Client: Which surface of the target does this minibinder cover?

Consultant: A largely helical face of D-alanine--poly(phosphoribitol) ligase subunit 2 from Fournierella, with a hydrophobic patch bordered by acidic residues. Every structure and binding outcome discussed here is computed, not measured.

Client: The target sequence is MNEAQFEQKVRCLLAEACGSSAALNEGADLLETGLLDSLALITLLAGLEDMGVEIQPTQVERDAFRTADSIAELCKTFARQAGVVV

The starting binder, our first parent sequence, is GLRIRPVVVSEREARRIRREFVARARRISERERREAERILEEASRRLGLTERERFWAAVIFTGPRTVYFILQRDDGTWTLYEVEIDD

The two are predicted to dock like this:
């Protein structure tokens, strides 16, 4: 799939994992608000694995998960490395 | 208090366990989610987890008086923790 399609899937997955489309609001701090709690995180990671993207937890900075935009960029980086996107 | 018991697991088993829990996660009420997070925070302090370890800790079971969570310690080992609330 192309990167735009992949990013849209990631954003949908994030909203589902957090249980709220507020997770996608511009500038929303998912860590300070608690929208991305531990259950949301494993849900997100599982959905990424379904798309062929594995993120190694101890090799990624916590701040990469602060916003929907930073999560999308992180996921695209791993998707390119895994050959999931063209 | 909390009673915490560790079990070392493989990365493959850790991933399998997390995925099985995600399949059930929609049945967890908001109240149960908040309680699980509270217990994880207390357990993290008791275990002396680093900020990175705490952030990546994943709740993988909730029960009335029990929470299990799994994480990769900074040395690379995957550990499952069974946390029971005792009086």
């Amino acid at each position: 799939m192309n990167e735009a399609q992949f990013e849209q899937k990631v954003r949908c997955l994030l909203a589902e994992a957090c249980g709220s489309s507020a997770a996608l609001n511009e500038g929303a701090d998912l860590l300070e608000t608690g929208l991305l709690d531990s259950l949301a995180l494993i849900t997100l990671l599982a959905g990424l694995e379904d798309m062929g993207v594995e993120i190694q937890p101890t090799q990624v900075e916590r701040d990469a998960f602060r916003t929907a935009d930073s999560i999308a960029e992180l996921c695209k980086t791993f998707a390119r490395q895994a050959g999931v996107v063209v | 208090g909390l009673r915490i018991r560790p079990v070392v697991v493989s990365e493959r088993e850790a991933r399998r366990i997390r995925r099985e829990f995600v399949a059930r996660a929609r049945r967890i009420s908001e109240r149960e989610r908040r309680e699980a997070e509270r217990i994880l925070e207390e357990a993290s302090r008791r275990l002396g987890l680093t900020e990175r370890e705490r952030f990546w800790a994943a709740v993988i079971f909730t029960g009335p008086r029990t929470v299990y969570f799994i994480l990769q310690r900074d040395d690379g080992t995957w550990t499952l923790y069974e946390v029971e609330i005792d009086d």

What does E11Q with A57K do?

Consultant: Predicted affinity is essentially unchanged. Binder position 11, in the first helix, only grazes target Q56, adding E54 after the mutation. Loop position 57 brushes target S38, and as lysine also I42. Both appear peripheral, and neither mutation is kept.

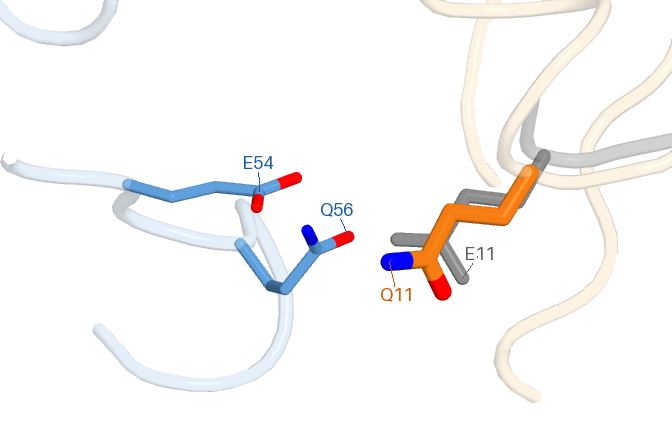
E11Q beside target E54 and Q56, with the old side chain gray, the new one orange and target residues blue. Dashes in these pictures mark polar contacts in a single prediction; only those that persist from model to model count as bonds in the text.

Client: And W56G, in the binder's third helix?

Consultant: Predicted affinity is much lower. The tryptophan lies against target L41, L45, P57, V60 and F65. Glycine has no side chain to cover that hydrophobic patch and can destabilize a helix. The variant cannot be placed reliably on the target.

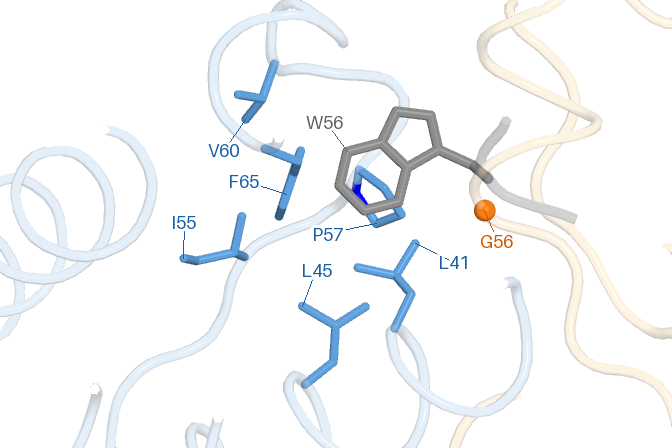
W56G with target L41, L45, P57, V60 and F65.

Client: What about W56G together with E37D, in the second helix?

Consultant: This variant has lower predicted affinity than the parent sequence. Binder E37 starts near the like-charged target D37, but the new binding arrangement is too uncertain to read. The missing tryptophan probably dominates, so we learn little about aspartate.

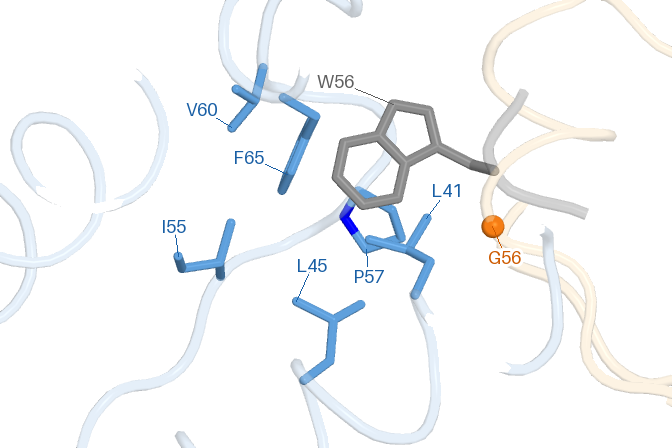
W56G, from the paired variant, with target L41, L45, P57 and F65.

Client: How do R15Y and V22S, both in the first helix, fare?

Consultant: Predicted affinity stays about level, so the parent sequence stands. Binder R15 forms salt bridges with target E49 and E54, whereas tyrosine rests against E54 and hydrogen-bonds to it. Binder V22 contacts target I42, T43 and A46, while serine keeps I42 and hydrogen-bonds to its backbone. The new bonds may offset the losses.

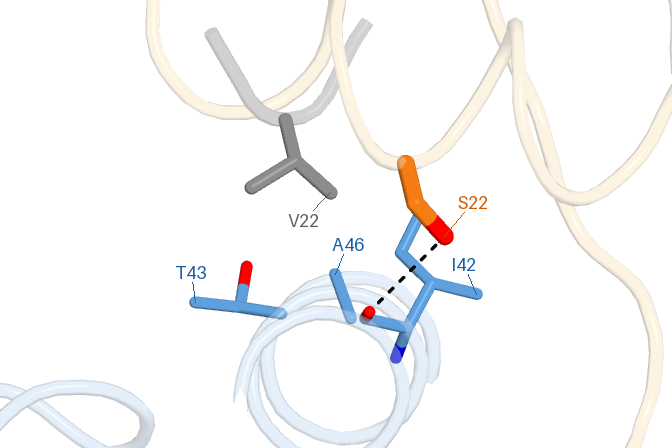
V22S near target I42, T43 and A46.

Client: What happens with V59A and R73K?

Consultant: Predicted affinity is much higher, and this becomes the parent sequence. On the binder's second strand, V59 skims target I42, while alanine skims S38 and L39. On the third, R73 grazes target T58 and lysine has no lasting contact. Binder R19 also settles against target A46. Smaller side chains may allow closer seating, but these modest changes don't explain so large a gain, and neither mutation can be credited alone.

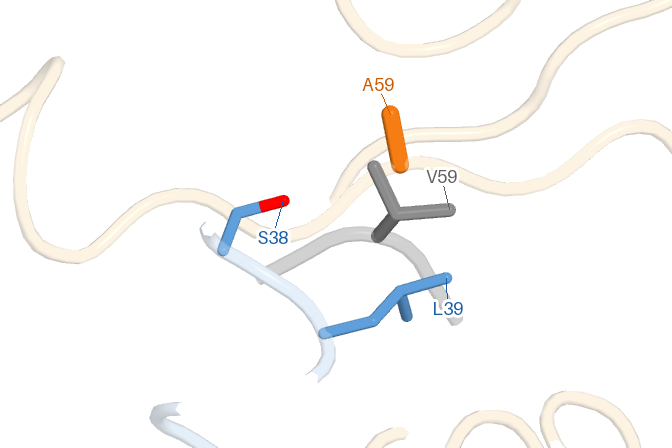
V59A beside target S38 and L39.

Client: How does W56L compare?

Consultant: It lowers predicted affinity. Of the tryptophan's partners on the target, leucine retains only P57. Although hydrophobic, it seems too small to span the patch.

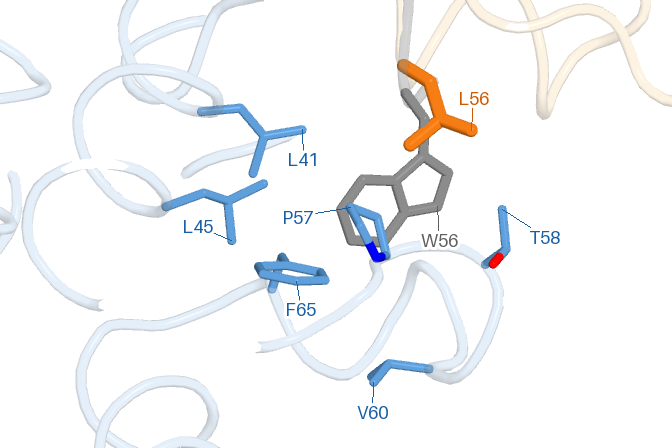
W56L with target L41, L45, P57, V60 and F65.

Client: What about E37A with Q72W?

Consultant: Predicted affinity is far lower. In this parent sequence, binder E37 hydrogen-bonds to the side chain and backbone of target S38, which alanine cannot do. Binder Q72, on the third strand, hardly reaches target P57 and T58, whereas tryptophan presses against I42, L45 and P57 and hydrogen-bonds to Q56. The binder shifts, and its F55 leaves target L41. The lost bonds, the added bulk or both could be responsible.

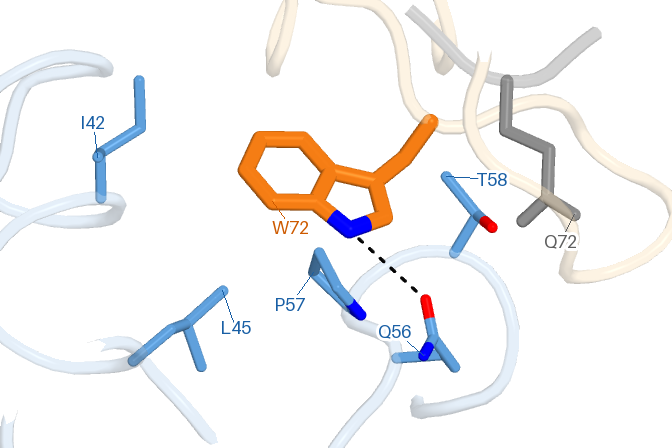
Q72W with target I42, L45, Q56 and P57.

Client: And V22Y with E51D?

Consultant: The pair gives much lower predicted affinity. Tyrosine at binder position 22 keeps target T43 and A46 but loses I42. In the third helix, E51 lies against target R62, while the shorter aspartate makes no stable contact. The ring may fit poorly where valine sits, though the two effects can't be separated.

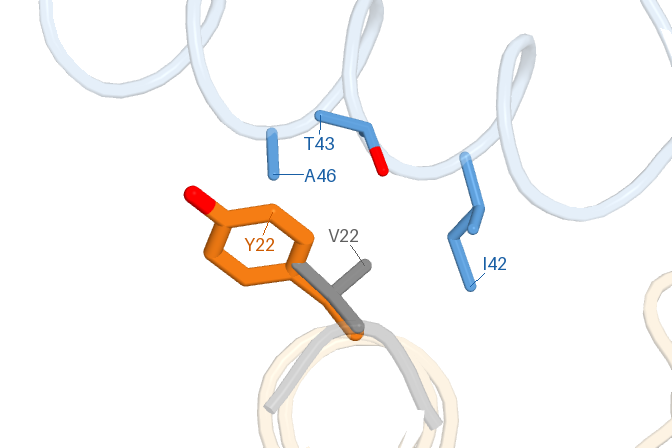
V22Y near target I42, T43 and A46.

Client: What does E37D do by itself?

Consultant: Predicted affinity is higher, making this the new parent sequence. Aspartate still hydrogen-bonds to target S38 and remains near target D37, but no longer presses against it. Binder A25 gains contact with target L39, while binder E51 leaves target R62. The shorter acid plausibly keeps a useful bond with less crowding beside a like charge.

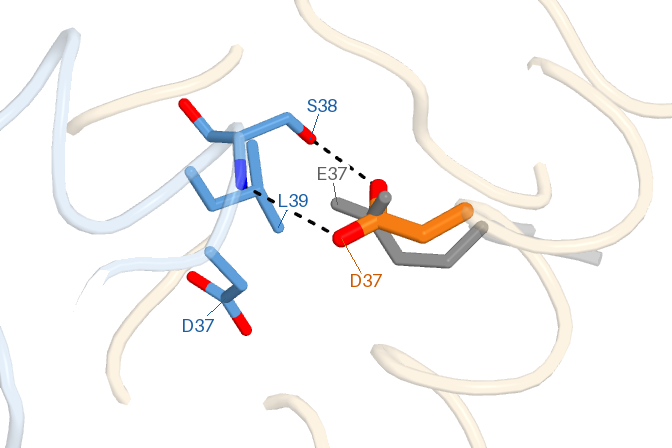
Binder E37D beside target D37, S38 and L39.

Client: How about R19Q and A58S?

Consultant: Predicted affinity ends up far lower. Binder R19, in the first helix, lies over target A46 and forms salt bridges with E49 and D50. Neutral glutamine holds none of these. Position 58, on the binder's second strand, contacts target I42 as either alanine or serine, though binder F21 loses I42. The missing charge is the likelier cause, but it isn't isolated.

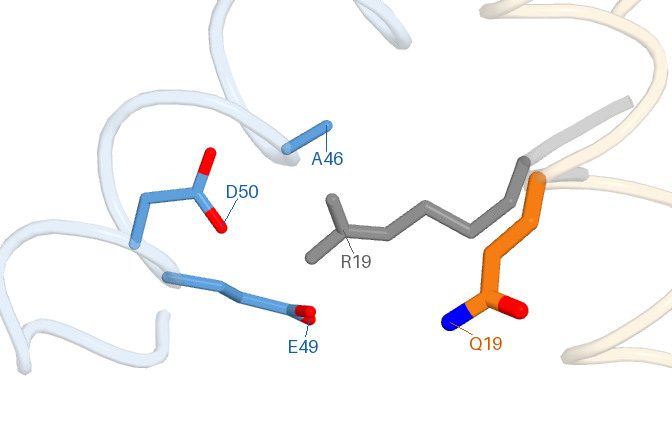
R19Q with target A46, E49 and D50.

Client: What comes of R18Y with A59Q?

Consultant: Much lower predicted affinity. In the parent sequence, binder R18, in the first helix, only brushes target I42 and L45, and binder A59 brushes S38 and L39. The variant has no dependable placement, so crowding by the ring or the longer glutamine is only a guess.

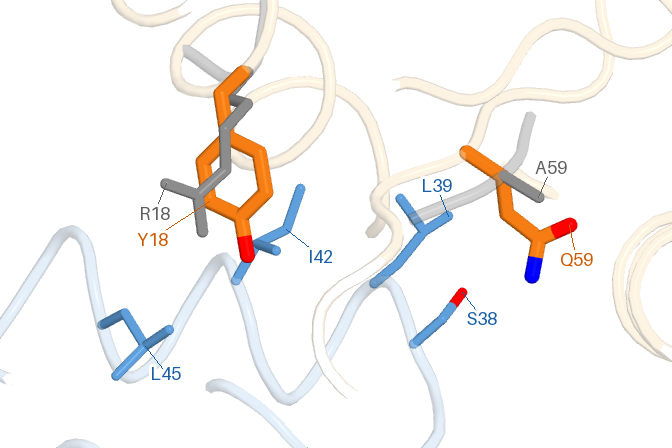
R18Y and A59Q laid onto the parent sequence's pose, with target S38, L39, I42 and L45.

Client: And I28V, in a binder loop?

Consultant: Predicted affinity hardly moves. Isoleucine grazes target L39 and valine rests against it more fully. Either branched hydrophobic residue seems acceptable, and the parent sequence keeps isoleucine.

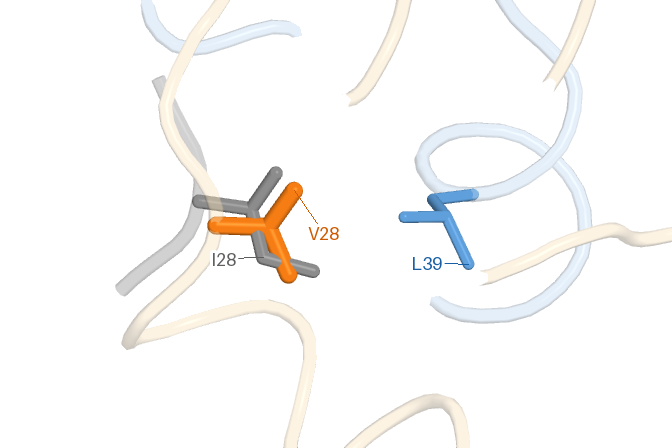
I28V beside target L39.

Client: What does D37P do in the binder?

Consultant: It leaves predicted affinity much lower. Proline loses the hydrogen bond to target S38, and binder R33 loses its salt bridge to target D37. Proline may also distort the second helix. Removing the like charge evidently doesn't compensate.

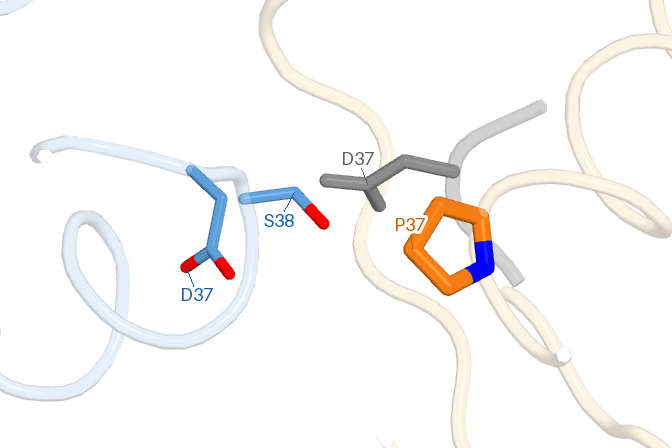
Binder D37P beside target D37 and S38.

Client: How does W56N fare?

Consultant: Predicted affinity is lower. Here tryptophan covers target L45, P57 and F65, while the small, polar asparagine reaches only P57. Taken with glycine and leucine, this suggests the patch needs a broad hydrophobic surface.

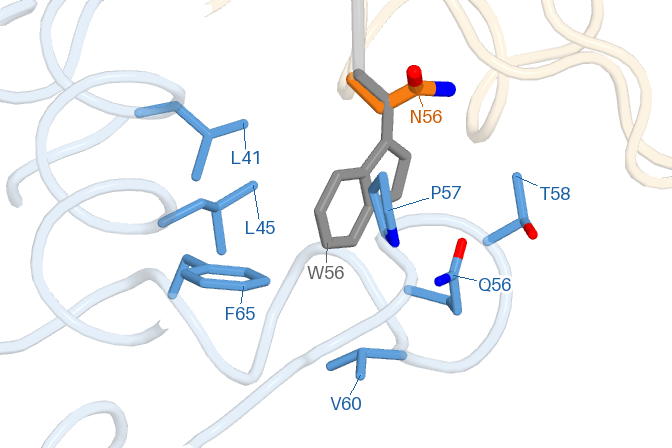
W56N with target L45, P57 and F65.

Client: What about R18Y alone?

Consultant: That is enough to make predicted affinity far lower. Tyrosine trades arginine's light touch on target I42 and L45 for packing against P57, and the binder changes position. Binder R19 loses target A46, E49 and D50, pairing with E54 instead. The ring's new contact apparently costs a better overall arrangement.

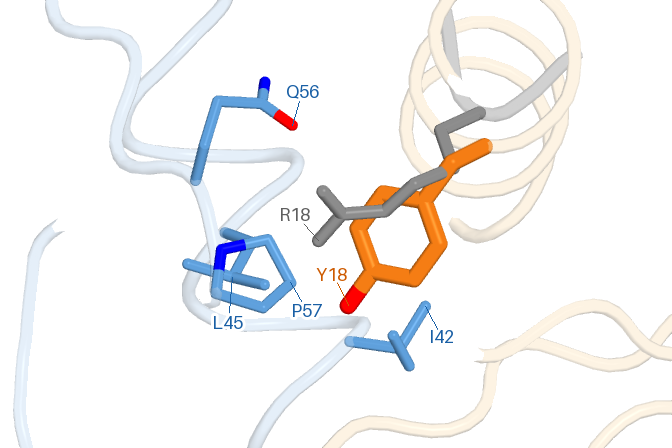
R18Y with the old binder laid onto the new pose, showing target I42, L45 and P57.

Client: And R18Q with E30R?

Consultant: Predicted affinity is higher, and both mutations join the parent sequence. Binder Q18 just brushes target I42, no longer reaching L45. In the second helix, E30 has no regular partner, while arginine grazes target L35. Such faint contacts don't explain the gain. A positive charge may suit the nearby target D37, but neither mutation is assessed separately.

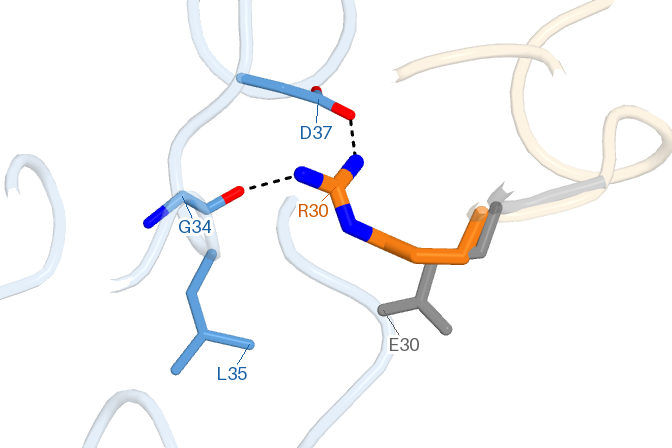
E30R near target G34, L35 and D37.

Client: What does D37E do in this binder?

Consultant: Predicted affinity is lower. Both acids hydrogen-bond to the side chain and backbone of target S38, but glutamate again presses against target D37. Although binder W56 regains target L41, the result agrees with the earlier inference that the shorter acid fits better.

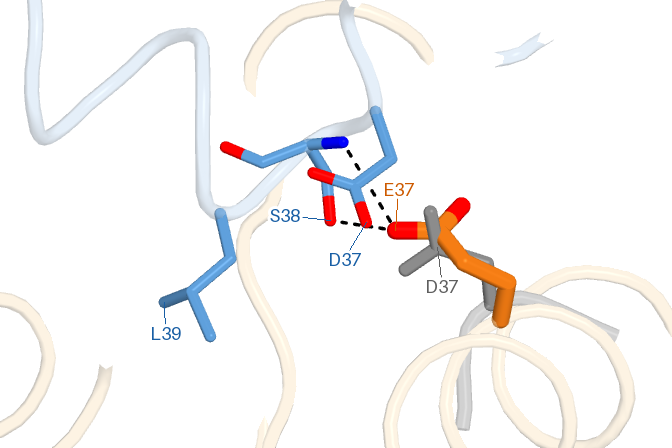
Binder D37E beside target D37, S38 and L39.

Client: Which design is best overall?

Consultant: The one carrying R18Q, E30R, E37D, V59A and R73K. Its interface is confidently modelled, and its predicted affinity is much higher than the starting binder's. Its sequence is GLRIRPVVVSEREARRIQREFVARARRISRRERREADRILEEASRRLGLTERERFWAAAIFTGPRTVYFILQKDDGTWTLYEVEIDD

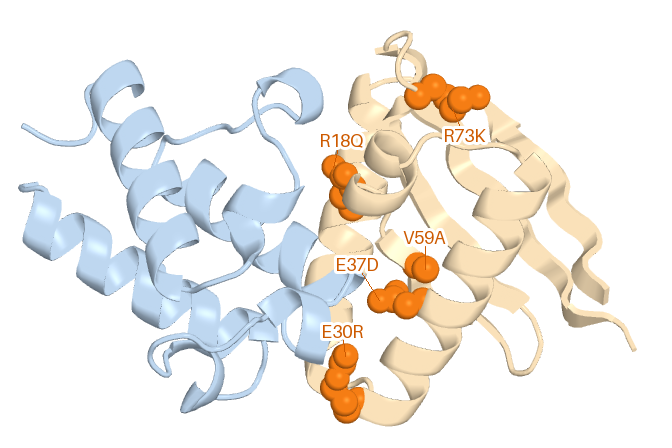
The final complex, with the target pale blue, the binder pale orange and side chains that differ from the start as orange spheres.

Client: So what does this target want from a binder?

Consultant: The predictions favor a large aromatic residue at binder position 56, covering target L45, P57 and F65, alongside binder F55 against target L41, R62 and F65. Binder F21, V22, A25 and A58 add hydrophobic contact around target L39 and I42. Alanine appears to suit binder position 59, whose backbone hydrogen-bonds to target S38 in the final model.

At the acidic border, they favor binder R19 facing target E49 and D50, and binder R33 facing target D37. Binder position 37 does best with aspartate, bonding to target S38.

They disfavor shrinking binder W56, proline at 37 and tyrosine at 18. Large rings at 22 and 72 and a neutral residue at 19 also look risky, though those appear only in paired mutations.